# Shaping a minibinder against the ribosomal silencing factor RsfS

Our target was RsfS from Chloroflexota: MLEHINNTTNNSASDAARLTLDVASEKNATDIILMDMRSVCSFTDYFVVATAESRRQMQALVDDIDDTLRKLGTKPNHIEGTTEGGWILLDYVDFIVHVFSPEERDNYQIERYWRNAPVIFKIQ

We started from this 64-residue minibinder: EEEEEEKEIAHEVMQLFDELQENPDPDDPKSRELIKKIEEKLPQMEYAYFKKKVFEEALKQLQQ

A model of the two together, with the target as the first chain:
């Protein structure tokens, strides 16, 4: 059984964010984290952050996330950035997906600016 | 495209965040100067709007 009982995972945003981690893992992204932003951010509930090792892998991951979530009825409000830029942001409103190249992941280390945001899941 | 041209601005903002994070106390004159520089640069990110929002929220968190 793939179900589990958890108060933090019973809403559609949490479920979609969790699915996004699974897609990223299946596409061999690294340093994948899910952060609970609800207490520290005014515009979203969750961050998903992942590193894609090449521009081709980055584009494939973004496409797979978009395709998978659309098939389940979840569309992005906006997608910002390019593989050449090394940081693609997918805005789903209630959660934000950040896909980084390794260089830009190291440059920004975006998770450190929210010290009080719990990391719900982490996949190396 | 125009949002990728703002990558240099984003890198400059990130470097200012790195310095600010070492001592984010707004009563410290150096920290206050760093905050002002970030606040002056962020409006220049017109096309990378959501990345700008991420940085704006991060700045609020560092000052708390």

The site ran from the target's Val40–Phe43 loop, across strands bearing Glu80 and Trp87, to a helical stretch carrying Glu104, Tyr108, Arg112 and Tyr113. The binder met it with its first and third helices. Every structure and outcome here was computed, and none was measured in an experiment.

## The target's Glu80 strand and the binder's first helix

We began with Lys51→Phe, a variant predicted to bind far less strongly than the starting design, our current lead. The binder's lysine had lain against target Glu80, Trp87 and Leu89, hydrogen-bonding to the backbones of Glu80 and Trp87. Phenylalanine left the complex without a reliable model, suggesting that this spot needed a slender chain with a polar tip.

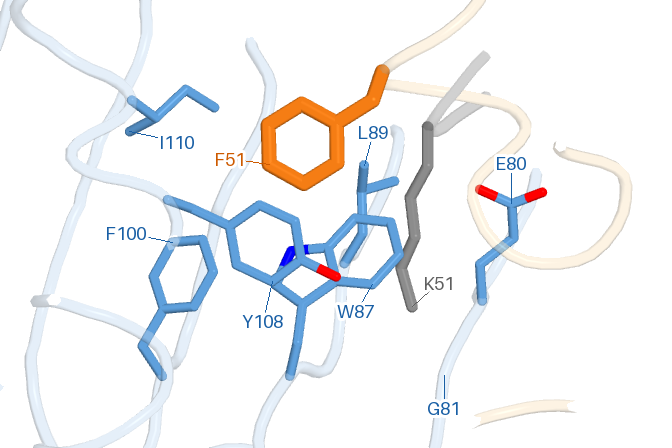
Lys51→Phe near target Glu80, Trp87 and Leu89, with the old side chain gray, the new one orange and target residues blue, as in all the close-ups. Dashes in these pictures mark polar contacts in a single prediction; the description keeps to bonds found in a majority of the models.

Next came Gln21→Glu, which on this prediction would make binding about the same. The glutamine had rested on target Arg112, and glutamate formed salt bridges with Arg112 and Arg115. The charges matched, but water competes for such pairs at an interface's edge, perhaps limiting their worth. The lead stayed.

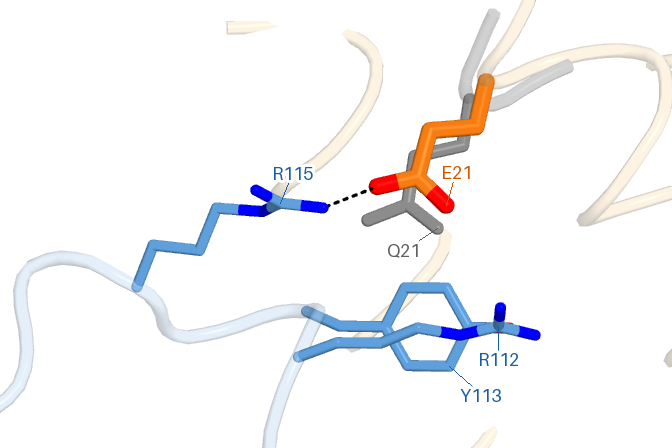
Gln21→Glu with target Arg112, Tyr113 and Arg115.

Glu4→Lys made for an essentially unchanged binder in the calculation, and was not kept. Position 4 lost its hydrogen bond to target Thr82, but the binder's Glu3 picked one up, which may have compensated.

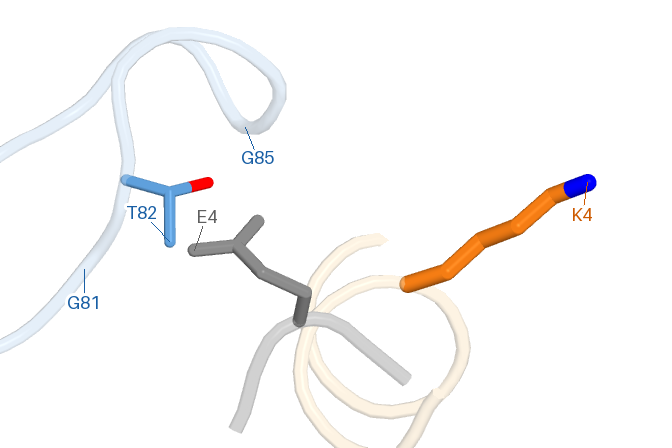
Glu4→Lys with target Gly81, Thr82 and Gly85.

With Glu1→Asp/Lys7→Glu/Ala10→Gln in place, the target was predicted to be engaged worse than by the current lead. Position 1 had no lasting contact either way. Position 7 traded its salt bridge to target Glu104 and its hold on Gly85 for a hydrogen bond to Thr82, while Gln10 only grazed the target's Tyr108, where alanine had packed. Reversing a charge beside Glu104 was a plausible cause, though it was not tested alone.

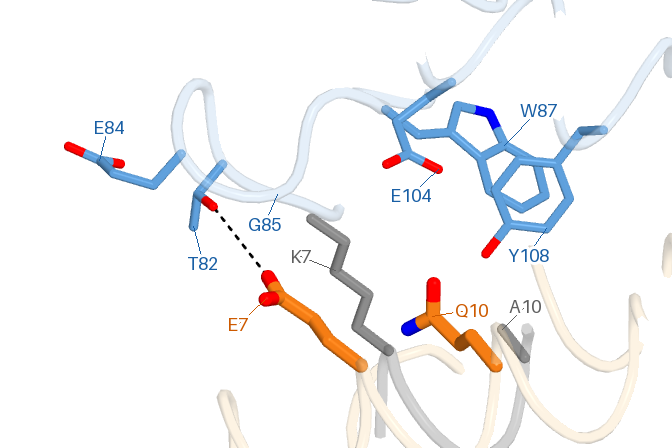
Lys7→Glu/Ala10→Gln with target Thr82, Gly85, Glu104 and Tyr108.

The Gln21→Val variant was expected to bind about as strongly as the current lead. Valine leaned on target Tyr113 instead of Arg112, exchanging one peripheral contact for another, and we still had the starting design.

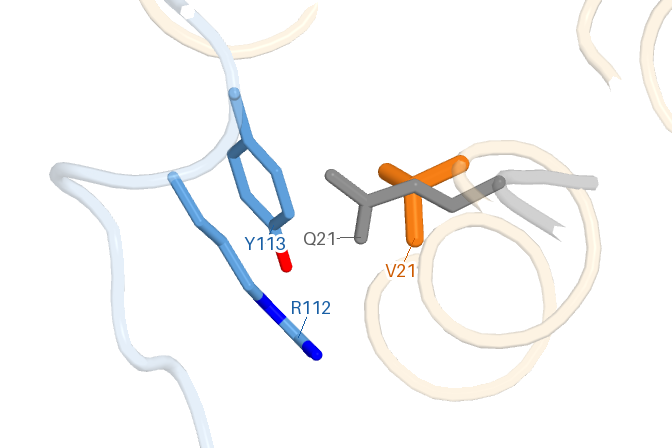
Gln21→Val with target Arg112 and Tyr113.

## Around the target's aromatic side chains

Glu4→Met/Val54→Asn/Ala58→Tyr would, on this prediction, make binding much weaker, and no convincing complex emerged. Besides Glu4's bond to target Thr82, the replacements touched two hydrophobic seats: the binder's Val54 had sat against target Phe47, Ile110 and Trp114, and its Ala58 against Tyr113 and Trp114. Burying a polar amide or squeezing in a large ring could each have been costly.

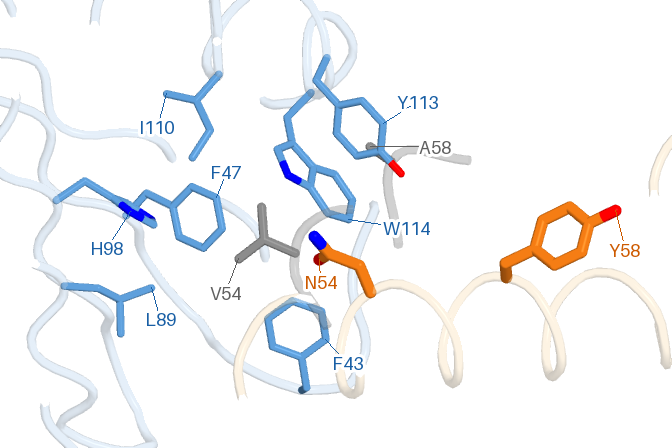
Val54→Asn/Ala58→Tyr with target Phe47, Ile110, Tyr113 and Trp114.

Phe55→Leu made for a better predicted binder and became the current lead. The phenylalanine had packed against target Trp87 and Tyr108, yet leucine kept no regular contact. Meanwhile the binder's Val54 moved from target Trp114 toward His98, and its Gln61 packed on Tyr113 rather than Val40. Perhaps the smaller side chain let the helix settle, although the contacts alone did not explain the gain.

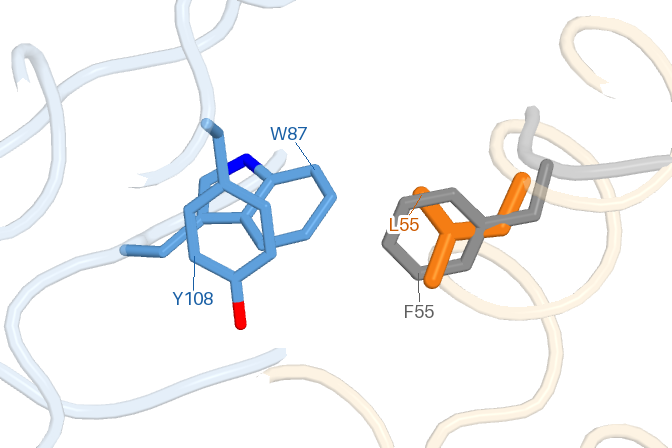
Phe55→Leu with target Trp87 and Tyr108.

With Ala10→Pro added, the modelled binder engaged the target far worse than the current lead did. Binder positions 10 and 11 both stopped packing on target Tyr108, and Lys7 lost its bond to the backbone of target Gly85. Proline cannot donate a helical hydrogen bond, so it likely distorted the first helix.

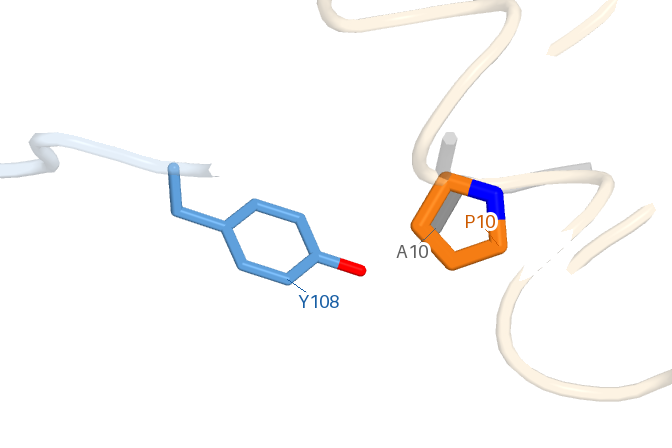
Ala10→Pro with target Tyr108.

The Leu62→Gly variant was computed to bind far less strongly, and could not be placed on the target with any certainty. The leucine had covered target Tyr113. Glycine offered no side chain for that ring and may also have frayed the end of the helix.

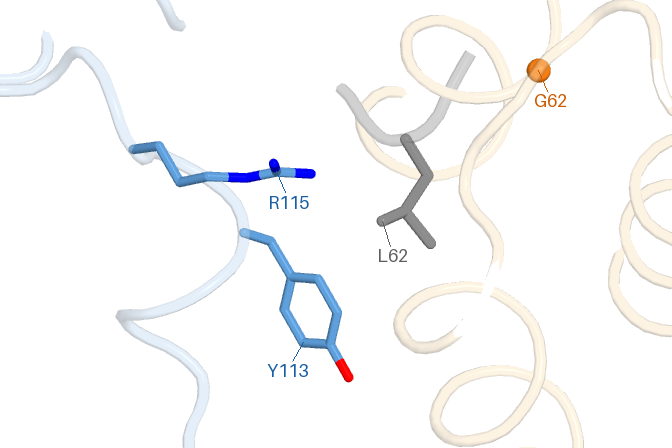
Leu62→Gly, laid onto the earlier design's pose, with target Tyr113 and Arg115.

His11→Asn/Lys51→Tyr/Glu57→Tyr was predicted to weaken binding greatly. The binder shifted, and Asn11 lacked histidine's contacts with target Glu104, Asn107 and Tyr108. Tyr51 held only the target's Trp87, losing the backbone bond to Glu80. Tyr57 lay along the target's Val40–Phe43 loop but no longer hydrogen-bonded to Ser42. With so many anchors disturbed, no single replacement could be blamed.

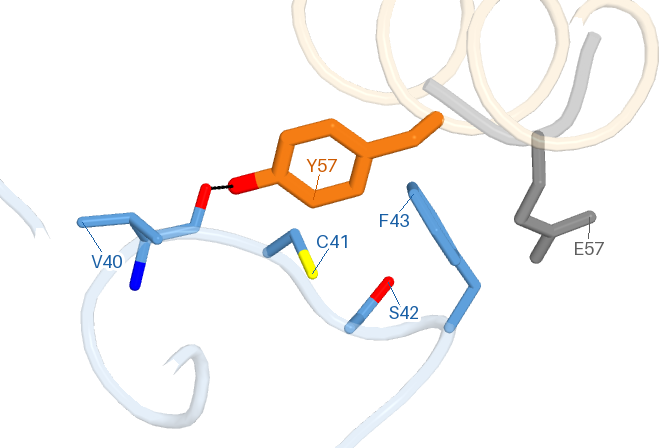
Glu57→Tyr with target Val40, Cys41, Ser42 and Phe43, the old binder laid onto the new pose.

His11→Lys, on its own, made for a much worse computed binder. Lysine might seem a natural partner for target Glu104, but it found no stable contact. Histidine had hydrogen-bonded to target Glu104 and Asn107 while packing on Tyr108, a double role that its compact polar ring apparently suited.

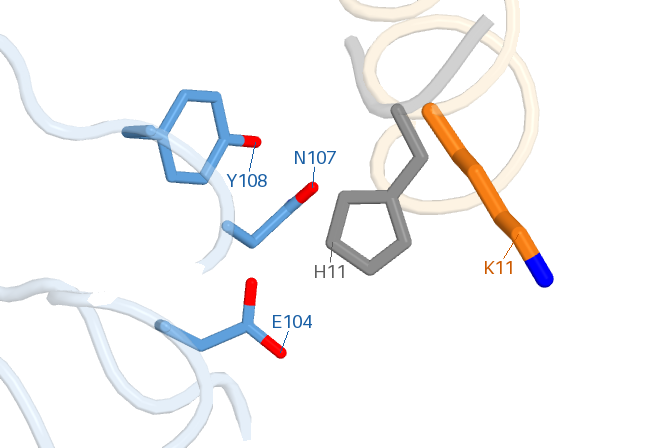
His11→Lys with target Glu104, Asn107 and Tyr108.

## Along the rim of the site

With Ala48→Glu in place, the target was expected to be engaged far worse than by the current lead. Both side chains only brushed target Glu80, but elsewhere the binder's Lys7 let go of target Gly85 and Glu104, and its Ala10 left Tyr108. New packing by other residues did not compensate. Repulsion from Glu80 may have nudged the binder out of position.

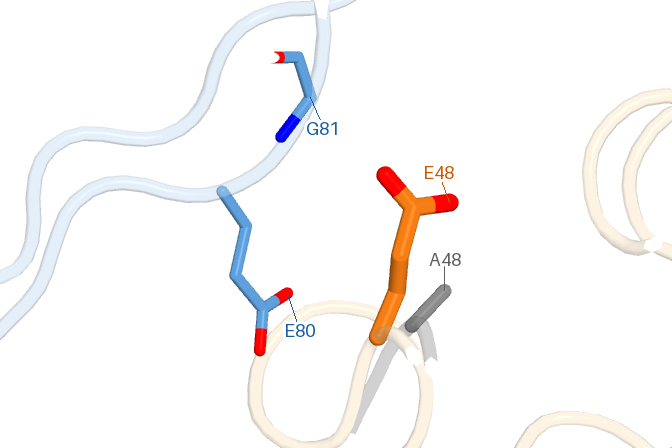
Ala48→Glu with target Glu80 and Gly81.

The Glu57→Ile variant was predicted to bind less strongly. Isoleucine kept the packing on target Cys41, Phe43 and Trp114 but could not hydrogen-bond to Ser42, and neighbouring contacts rearranged. Glutamate seemed to serve twice here, packing with its stem and bonding with its tip.

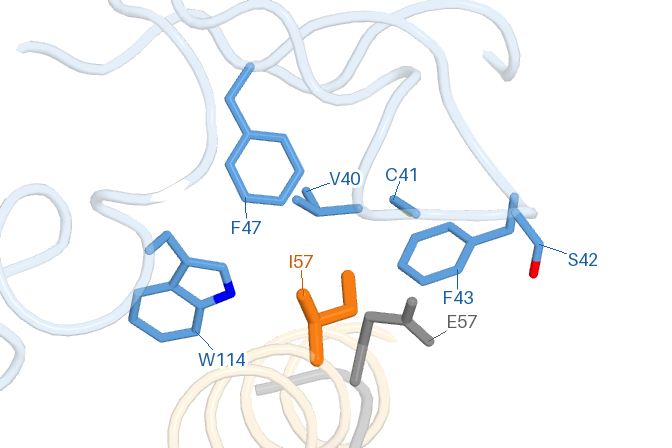
Glu57→Ile with target Cys41, Ser42, Phe43 and Trp114.

Then Gln21→Glu returned, now alongside Leu55, and on this prediction it would make binding stronger. Either residue made only glancing contact with target Arg112 and Tyr113, while the binder's distant Glu3 gained hydrogen bonds to target Thr82. Attraction to Arg112 may have helped, but the same replacement had been neutral earlier, and the contacts left the difference unexplained. This variant became the current lead.

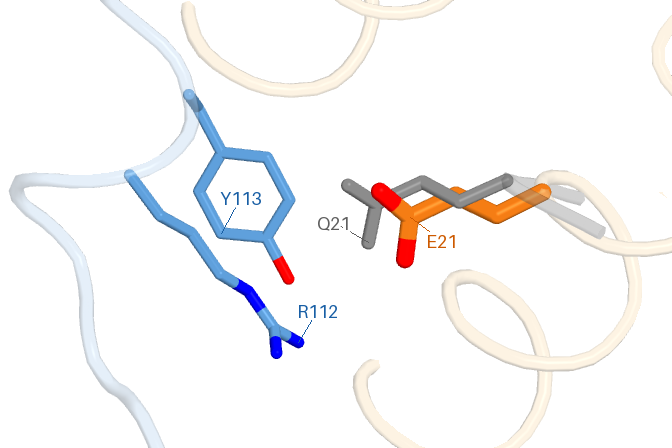
Gln21→Glu with target Arg112 and Tyr113.

Glu21→Tyr/Glu57→Ile/Gln61→Arg made for a far worse predicted binder, with no trustworthy docked arrangement. It removed the acid near target Arg112, the bonding to Ser42, and the glutamine that had reached Val40's backbone while packing on Tyr113 and Trp114. Ile57 alone had already been unfavorable, but the shares of the other replacements were unknown.

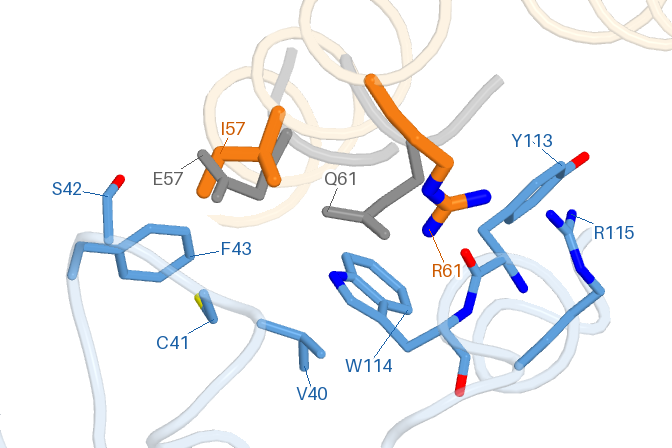
Glu57→Ile/Gln61→Arg, laid onto the earlier design's pose, with target Val40, Ser42, Tyr113 and Trp114.

With Glu3→Tyr/Lys7→Arg/Ala58→Ile in place, the target was predicted to be engaged better than by the current lead, and we carried all three forward. Tyr3 gave up bonding to target Thr82 and packed on Glu80 and Gly81, removing a negative charge near an acid. Arg7 kept the salt bridge to target Glu104 and packed on Gly85. Ile58 reached target Ile110 as well as Tyr113 and Trp114, plausibly filling that hydrophobic space better. Some packing was lost elsewhere, and the credit could not be divided.

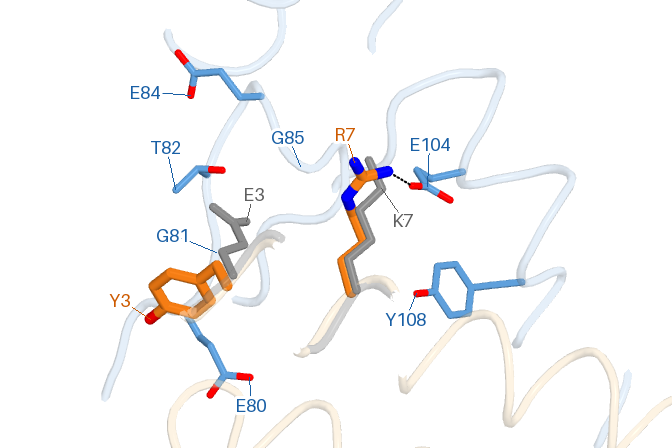
Glu3→Tyr/Lys7→Arg with target Glu80, Gly81, Gly85 and Glu104.

The Tyr47→His variant was expected to bind about as strongly as the current lead. Either ring on this binder loop only skimmed target Glu80, so little was at stake, and tyrosine stayed.

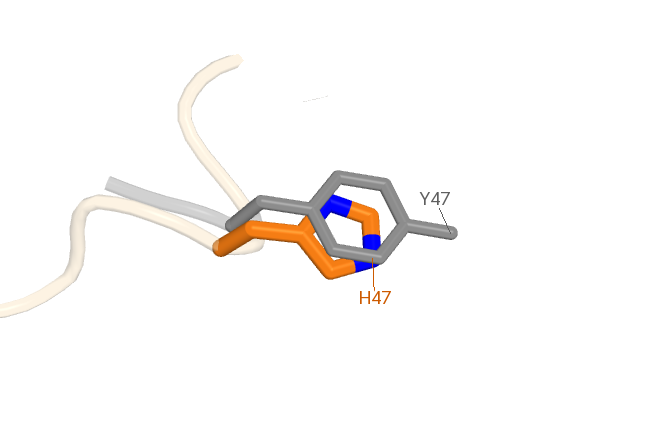
Tyr47→His, with no target residue close enough to be drawn.

## The whole interface

The best design carried Glu3→Tyr/Lys7→Arg/Gln21→Glu/Phe55→Leu/Ala58→Ile. It was predicted to bind far better than the start, through a confidently modelled interface.

Its sequence was: EEYEEEREIAHEVMQLFDELEENPDPDDPKSRELIKKIEEKLPQMEYAYFKKKVLEEILKQLQQ

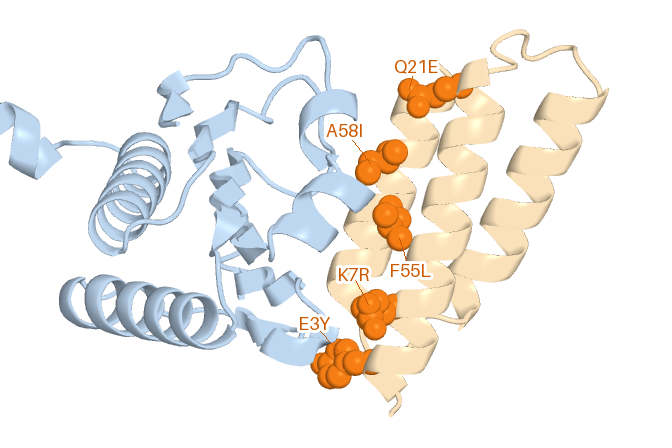
The final complex, with the target pale blue, the binder pale orange and the side chains that differ from the start as orange spheres.

So what did this target want? On the binder's third helix, the predictions favored Lys51 against target Glu80 and Trp87, beside the backbone bonds that binder residues 49–51 made to Glu80. They favored leucine over phenylalanine at 55, Glu57 for bonding to target Ser42, and Leu62 over target Tyr113. Ile58 and Gln61 also sat against the target's aromatic patch, though neither was tested alone.

On the first helix, they favored Ala10 and His11 against target Tyr108. The best design also had tyrosine at 3, a positive charge at 7 facing target Glu104, and Asp18 and Glu21 paired with target Arg112. Binder positions 4, 21 and 47 showed some tolerance.

The predictions argued against aromatic rings at binder position 51, lysine at 11, an acid at 48, proline at 10, glycine at 62, and a purely hydrophobic side chain at 57, where the target offered a hydrogen bond.